# Nanobody design against an Mrr-like N-terminal domain

The target was a protein from a Candidatus Bathyarchaeota archaeon, annotated as containing the N-terminal domain of an Mrr-like restriction protein; the sequence used may be just one of its domains. The site was a largely helical surface bearing acidic, basic and aromatic side chains, and the binder was a nanobody (VHH).

Target sequence: MEKRTTKPEYIEPLLNTLKKLGKTEEETLYEQTYKTIKTKLYPSDRAILPNGEPRWRYQMQHMLDGLVESGKIIKKEGKIWVNENQRS

Starting nanobody: QVQLQESGGGLVQAGGSLRLSCAASGSSISLYDTTWYRQAPGKQREWVATMDDDGRKEYASSVEGRFTLSRDNAKNTVYLQMNSLKPEDTAVYYCNLNRGRRMYWGQGTQVTVSS

In silico complex, binder last:
Amino acid sequence: MEKRTTKPEYIEPLLNTLKKLGKTEEETLYEQTYKTIKTKLYPSDRAILPNGEPRWRYQMQHMLDGLVESGKIIKKEGKIWVNENQRS
Amino acid sequence: QVQLQESGGGLVQAGGSLRLSCAASGSSISLYDTTWYRQAPGKQREWVATMDDDGRKEYASSVEGRFTLSRDNAKNTVYLQMNSLKPEDTAVYYCNLNRGRRMYWGQGTQVTVSS
Repeated sequence: MEKRTTKPEYIEPLLNTLKKLGKTEEETLYEQTYKTIKTKLYPSDRAILPNGEPRWRYQMQHMLDGLVESGKIIKKEGKIWVNENQRS
Repeated sequence: QVQLQESGGGLVQAGGSLRLSCAASGSSISLYDTTWYRQAPGKQREWVATMDDDGRKEYASSVEGRFTLSRDNAKNTVYLQMNSLKPEDTAVYYCNLNRGRRMYWGQGTQVTVSS
């Protein structure tokens, strides 16, 4: 079985990075999150998918989209931040 | 606008060596992770090696010990030194730069290893 980075291993750094940055640009979040995980990626995460993207890139975007859809992260008017009021 | 130019490919006998270059313009190559991929006819593009912006290097198991990455920031170029070449290394080799969502590909350079 080929090892690869799991969903929580993308989600946790995305949330932690955004908490440290505060309200920011999505590109900045993406860049800074990748810097924290790149040393932990497996060779299988670097494989090119049929759409031309490395697997890690597709997975990180997919997890970020999920966090926005669930309301844990807010993305509005070109900015992105953690939703501190999700229980209100 | 970042542009990449691969060079250094060619025809070589098995056991021989080649050095590929990936020269960047429009931005500093040291800001990016630089990845070499290769693609043989009829196959998907295969990961070969990555040098990250901190200089950390990682290699596919099929090339480890034979291929070596290096970078010359003054020439804005990453090199792939390929030693002990085998016929199965025959492919078009592509350079890829990646930073965040920005990703750039070169046009590729042909490496042909004869038995």

The target's helices supplied Glu27, Tyr30, Glu31, Tyr34, Lys38, Thr39, Pro43, Arg46, Trp56 and Arg57, while its loops supplied Ile48, Gly52 and Pro54. Numbering is sequential along each chain and follows no antibody scheme. All structures and effects on binding described here were computed, not measured.

Every edit was to the nanobody, and each trial was built on and compared with the best design so far, initially the starting sequence.

## Trial 1: Asp33→Thr and Arg56→Asp

Asp33, in CDR1, lay against the target's Tyr34, hydrogen-bonded to it and formed a salt bridge with Lys38. Arg56, in CDR2, touched the target's Thr39. Replacing both was predicted to diminish binding sharply, and no reliable complex emerged. Threonine cannot form the salt bridge, and Asp56 added acid to an already acidic loop; either could have been responsible.

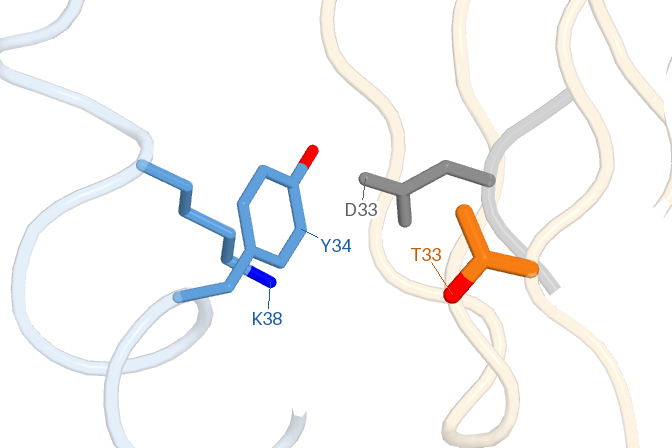
Asp33→Thr beside the target's Tyr34 and Lys38, with the old side chain gray, the new one orange and target residues blue. In every panel, a dashed line is a polar contact in that particular model; the discussion ignores those that don't recur across predictions.

## Trial 2: Asp33→Tyr

Here Asp33, the partner of the target's Tyr34 and Lys38, was changed alone. The edit was predicted to be strongly deleterious, leaving the nanobody's placement uncertain. The position probably needed a small, negatively charged group able to engage both residues, which a bulky neutral ring could not supply.

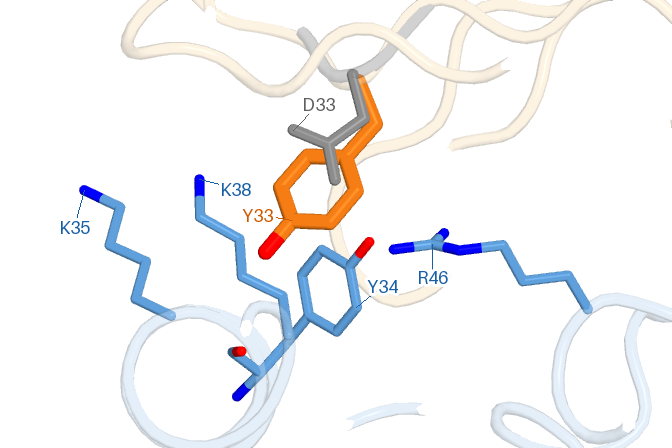
Asp33→Tyr laid onto the earlier pose, near the target's Tyr34, Lys35, Lys38 and Arg46.

## Trial 3: Arg101→Asn and Met103→Gln

In CDR3, Arg101 lay along the target's Glu26, Glu27 and Tyr30, paired its charge with Glu26, and hydrogen-bonded to Gln61 and, through its backbone, Arg57. Met103 rested on the target's Pro54. A large loss of binding was predicted, with no dependable binding geometry. Both replacements were polar amides, so lost nonpolar contact at either position was a plausible cause.

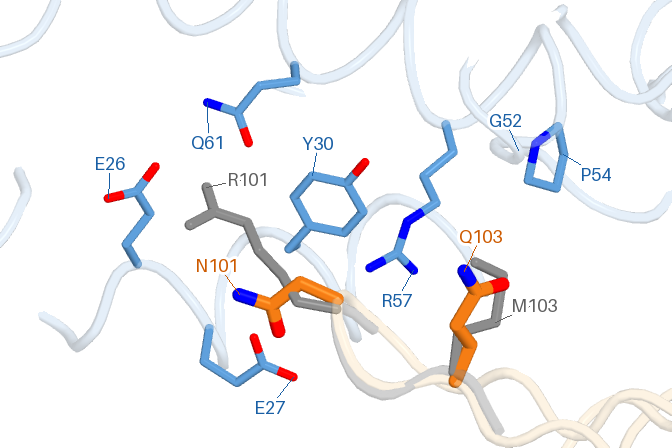
Arg101→Asn and Met103→Gln laid onto the earlier pose, with the target's Glu26, Glu27, Tyr30, Pro54, Arg57 and Gln61.

## Trial 4: Asp52→Leu

Asp52, in CDR2, pressed against the target's Lys38 and formed a salt bridge with it, as did the binder's Asp33 and Asp53. Leucine was predicted to boost binding greatly, and this became the best design so far.

Leu52 kept the contact with Lys38 without the charge pairing. Three aspartates around one lysine may have been excessive, since clustered carboxylates repel each other and are costly to remove from water. Leucine could instead cover the lysine's hydrocarbon stem.

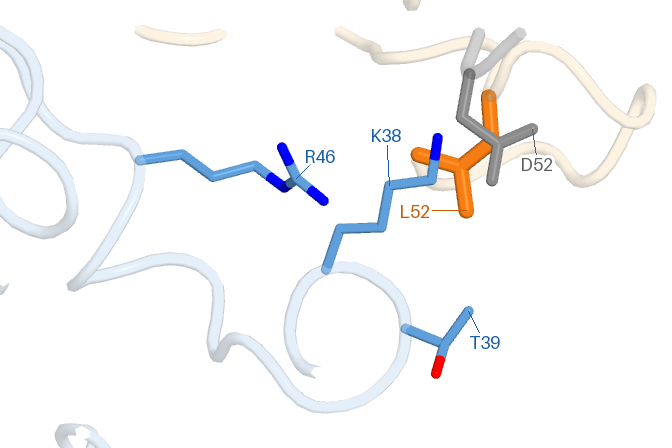
Asp52→Leu near the target's Lys38, Thr39 and Arg46.

## Trial 5: Leu52→Phe and Glu58→Gln

Leu52 touched the target's Lys38, while Glu58, also in CDR2, formed a salt bridge with the target's Arg46. The pair of edits was predicted to be neutral and was not kept.

Phe52 reached both Lys38 and Thr39, and Gln58 hydrogen-bonded to Arg46 and the Thr39 backbone. Elsewhere, the binder's Thr50 lost touch with Arg46, and its Gly100 lost a backbone hydrogen bond to the target's Arg57. Gains and losses may have cancelled.

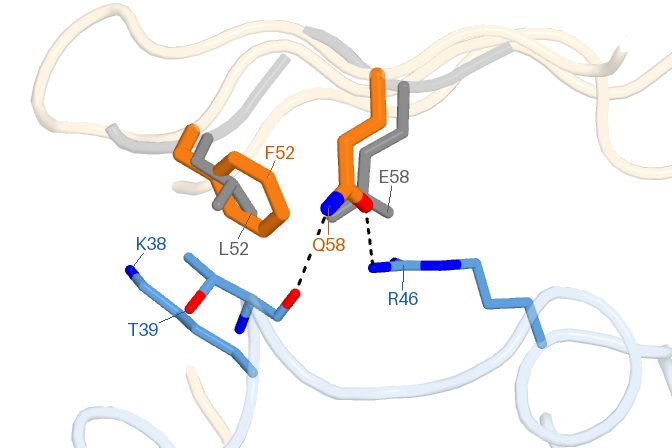
Leu52→Phe and Glu58→Gln with the target's Lys38, Thr39 and Arg46.

## Trial 6: Asp53→Asn and Gly100→Leu

Asp53 formed a salt bridge with the target's Lys38, and the backbone of Gly100, in CDR3, hydrogen-bonded to the target's Arg57. These edits were predicted to be highly deleterious, and the complex could not be modelled with confidence. Asparagine removed another charge partner from Lys38, while leucine demanded room where there had been no side chain. Their effects could not be separated.

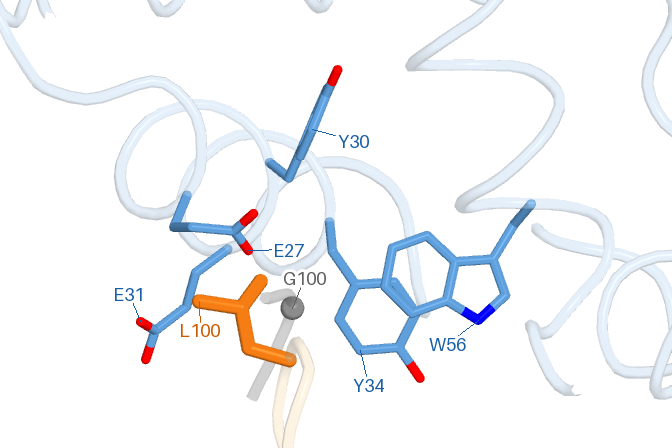
Gly100→Leu among the target's Glu27, Tyr30, Glu31, Tyr34 and Trp56.

## Trial 7: Asn98→Trp and Arg102→His

Asn98, in CDR3, sat against the target's Tyr34 and Trp56 and hydrogen-bonded to Tyr34. Arg102 made a salt bridge with the target's Glu27. Binding was predicted to diminish steeply, and the nanobody found no convincing position. Tryptophan may have been too large beside the two target rings, and the shorter, mostly neutral histidine was unlikely to preserve the salt bridge.

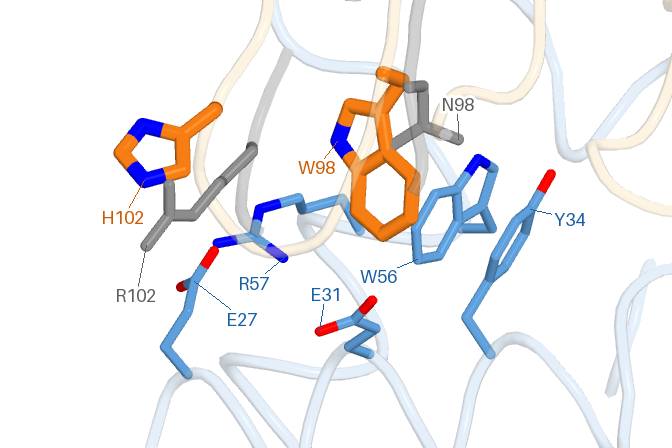
Asn98→Trp and Arg102→His near the target's Glu27, Glu31, Tyr34, Trp56 and Arg57.

## Trial 8: Met103→Thr

Met103 touched the target's Pro54 and Arg57 in the best design so far. On its own, threonine was predicted to diminish binding substantially.

The nanobody shifted, bringing Thr103 against the target's Gly52. The binder's Asp33 lost its salt bridge to Lys38 and its close contact with Tyr34. New contacts, including a salt bridge from the binder's Asp54 to Lys38, did not compensate. A short, partly polar side chain probably could not hold this end of CDR3 against Pro54.

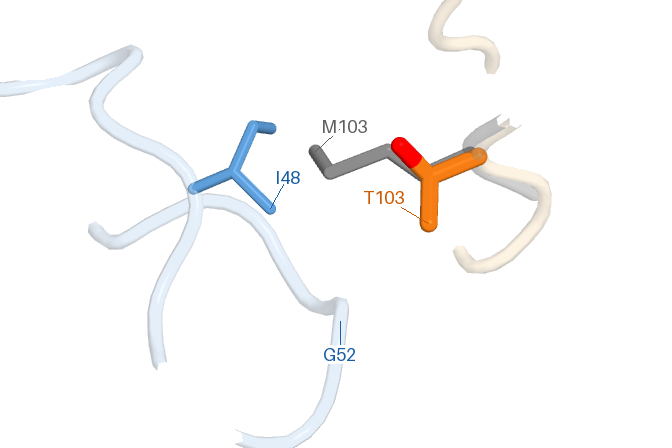
Met103→Thr with the old binder laid onto the new pose, beside the target's Ile48 and Gly52.

## Trial 9: Leu52→Thr and Gly100→Arg

Leu52 leaned on the target's Lys38, and Gly100 made its backbone hydrogen bond to the target's Arg57. The combination was predicted to be severely deleterious.

The nanobody adopted a different pose, with Thr52 against the target's Pro43 and Arg46, and Arg100 close to the target's like-charged Lys35. Repulsion, added bulk at 100 or reduced cover for Lys38 could each have contributed.

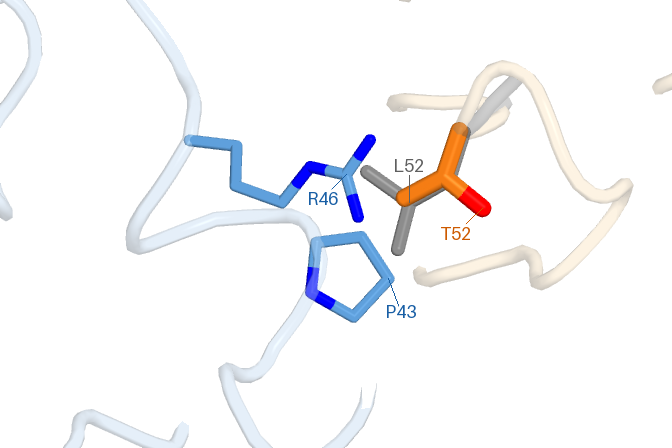
Leu52→Thr with the old binder laid onto the new pose, near the target's Pro43 and Arg46.

## Trial 10: Asn98→Arg and Gly100→Ser

Asn98 contacted the target's Tyr34 and Trp56, while Gly100 bonded to its Arg57. Changing both was predicted to diminish binding heavily and gave no trustworthy arrangement of the two chains. Arginine may have overfilled the asparagine's place. Even serine could have disturbed the loop, because glycine permits backbone angles that other residues disfavor.

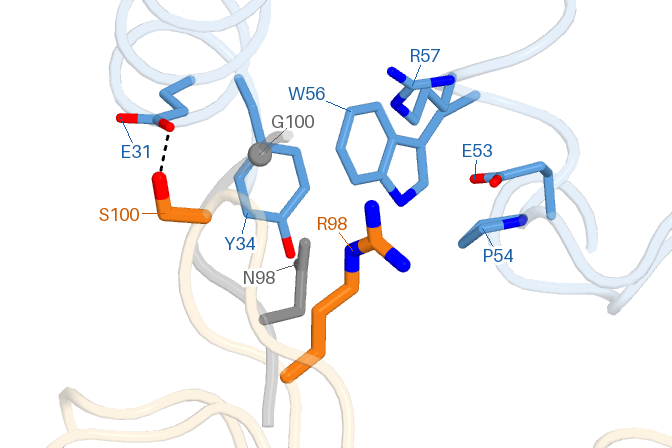
Asn98→Arg and Gly100→Ser near the target's Glu31, Tyr34, Pro54, Trp56 and Arg57.

## Trial 11: Arg99→Asn and Arg101→Phe

Arg99, in CDR3, formed a salt bridge with the target's Glu31 but lay near the target's positive Lys35. Arg101 ran along the target's Glu26, Glu27 and Tyr30, pairing with Glu26. Together the edits were predicted to be beneficial, and both were carried forward.

Asn99 hydrogen-bonded to Glu31 with no charge to repel Lys35. Phe101 gave up Glu26 but kept Glu27, Tyr30 and the backbone hydrogen bond to the target's Arg57, although Gly100 lost its own bond to that residue. An aromatic ring may have suited Tyr30, but neither edit was tested alone.

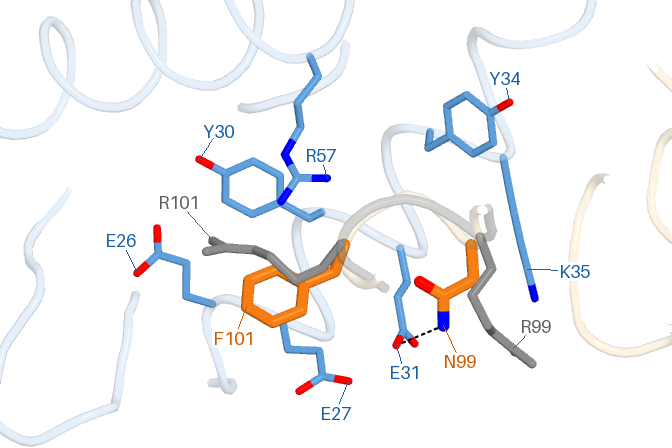
Arg99→Asn and Arg101→Phe with the target's Glu26, Glu27, Tyr30, Glu31, Lys35 and Arg57.

## Trial 12: Asn98→Phe and Gly100→Phe

Asn98 still engaged the target's Tyr34 and Trp56, while Gly100 now only grazed its Tyr30, Glu31, Tyr34, Trp56 and Arg57. The two phenylalanines were predicted to be very deleterious, and the binding mode was unresolved. Glycine's light contact with so many neighbors may have reflected a tight space, and Phe98 also lacked asparagine's hydrogen-bonding group.

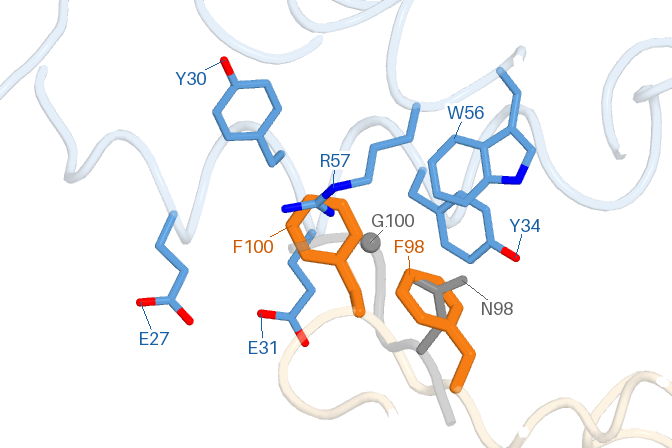
Asn98→Phe and Gly100→Phe among the target's Glu27, Tyr30, Glu31, Tyr34, Trp56 and Arg57.

## Trial 13: Asp33→Phe and Gly100→Glu

Asp33 linked the target's Tyr34 and Lys38, and Gly100 brushed the target around Tyr30 and Glu31. Predicted binding diminished drastically, with no credible docked structure. Phenylalanine resembled the tyrosine tried alone at 33, so it might have accounted for the loss. A glutamate at 100 could also have crowded the site and repelled Glu31.

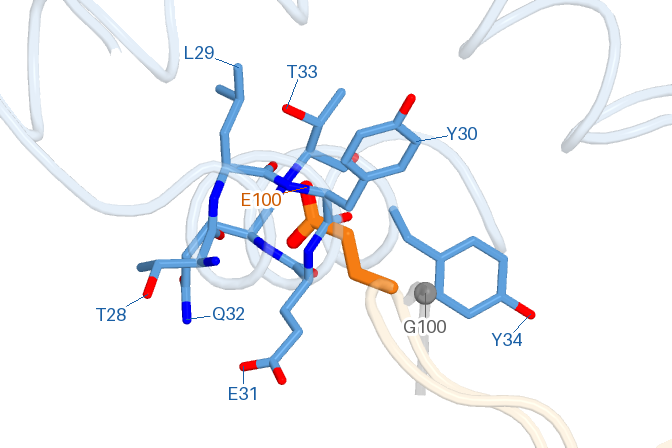
Gly100→Glu laid onto the earlier pose, beside the target's stretch from Thr28 to Tyr34.

## Trial 14: Asn99→Arg and Phe101→Leu

Asn99 hydrogen-bonded to the target's Glu31, and Phe101 lay against the target's Glu27 and Tyr30. This pair was predicted to diminish binding and was set aside.

Arg99 regained the Glu31 salt bridge along with its proximity to the target's Lys35. Leu101 kept the same partners as phenylalanine. The contacts did not settle the cause, which could have been charge repulsion or a poorer fit against Tyr30.

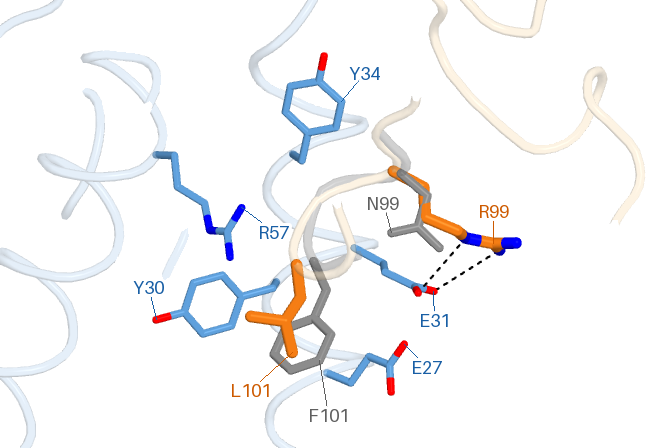
Asn99→Arg and Phe101→Leu with the target's Glu27, Tyr30, Glu31, Tyr34 and Arg57.

## Trial 15: Lys57→Ile

The binder's Lys57, in CDR2, had no persistent contact with the target. Isoleucine was predicted to be neutral and was not adopted. It made no lasting contact either, so this side chain probably lay outside the interface.

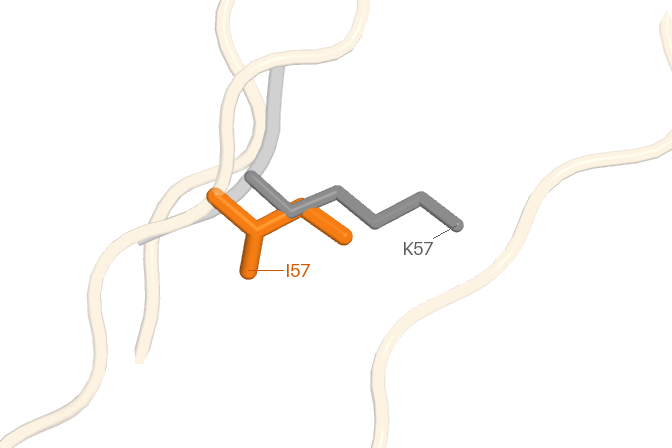
Lys57→Ile, with no target residue close enough to be drawn.

## Trial 16: Asn99→Arg and Met103→Leu

Asn99 was hydrogen-bonded to the target's Glu31, and Met103 rested on the target's Pro54. These edits were predicted to boost binding, giving a new best design so far.

Arg99 formed the Glu31 salt bridge, this time without a close approach to Lys35, and Leu103 stayed on Pro54. The binder's Arg102 lost its salt bridge to the target's Glu27. Leucine, nonpolar and less flexible than methionine, may have seated the loop better. Arg99 had also appeared in trial 14, so the differing outcomes suggested that positions 101 and 103 mattered, without crediting one edit.

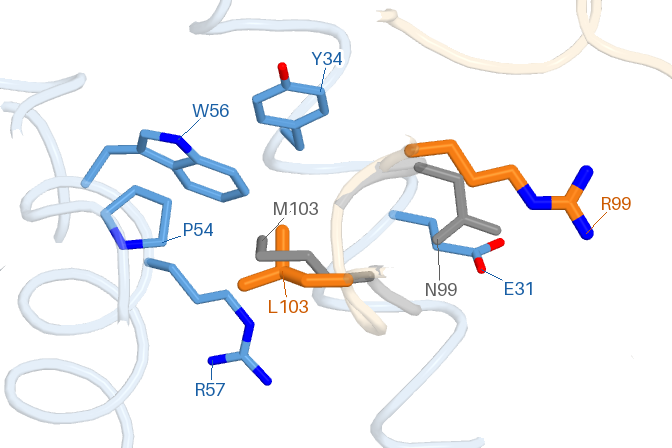
Asn99→Arg and Met103→Leu near the target's Glu31, Tyr34, Pro54, Trp56 and Arg57.

## Trial 17: Asp33→Asn and Arg99→Leu

Asp33 held the target's Tyr34 and Lys38, and Arg99 paired with the target's Glu31. The edits were predicted to be strongly deleterious, and no well-defined complex resulted. Asparagine kept aspartate's size but not its charge, while leucine could offer Glu31 neither a charge nor a hydrogen bond. Either loss may have sufficed.

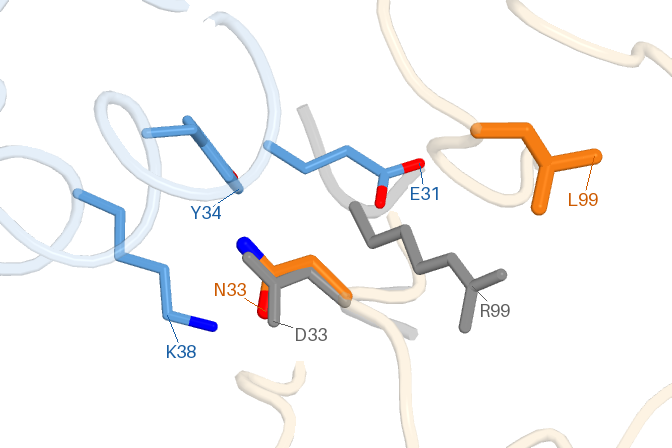
Asp33→Asn and Arg99→Leu laid onto the earlier pose, with the target's Glu31, Tyr34 and Lys38.

## Final design and what the target wants

The overall best design came from trial 16. It carried Asp52→Leu, Arg101→Phe and Met103→Leu, with position 99 back at its original arginine. It was predicted to bind far better than the start, through a confidently modelled interface.

Final nanobody: QVQLQESGGGLVQAGGSLRLSCAASGSSISLYDTTWYRQAPGKQREWVATMLDDGRKEYASSVEGRFTLSRDNAKNTVYLQMNSLKPEDTAVYYCNLNRGFRLYWGQGTQVTVSS

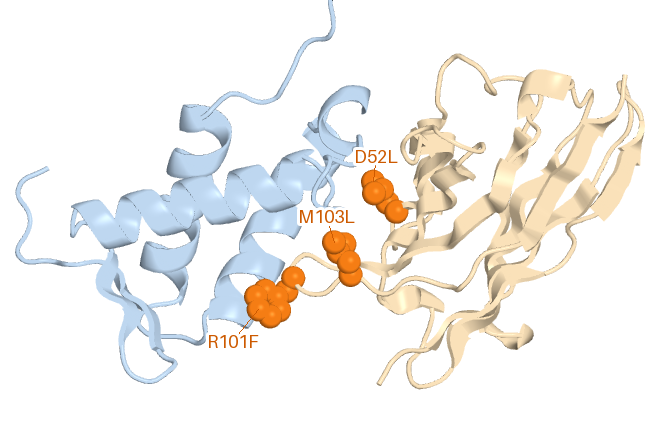
The final complex, with the target pale blue, the binder pale orange and the side chains that differ from the start as orange spheres.

Around the target's Tyr34 and Lys38, the predictions favored keeping the binder's Asp33 and Asp53, with a hydrophobic residue at 52 instead of a third acid. Leu52 gave the only gain from a lone edit, although it was not among the final model's steady contacts.

In CDR3, they favored compact, polar Asn98 against Tyr34 and Trp56, glycine at 100, and arginine or asparagine at 99 to engage Glu31. Phe101 suited the surface at Glu27 and Tyr30, and leucine or methionine at 103 suited Pro54. Most of these preferences rested on paired edits.

The binder's framework residues Tyr37, Arg45, Trp47 and Trp105 covered the target's Pro43, Arg46 and Ile48, but were never varied. In CDR2, Thr50 and Glu58 also engaged Arg46, and Arg56 touched Thr39.

The predictions argued against replacing Asp33, enlarging 98, adding any side chain at 100, or making 103 short or polar.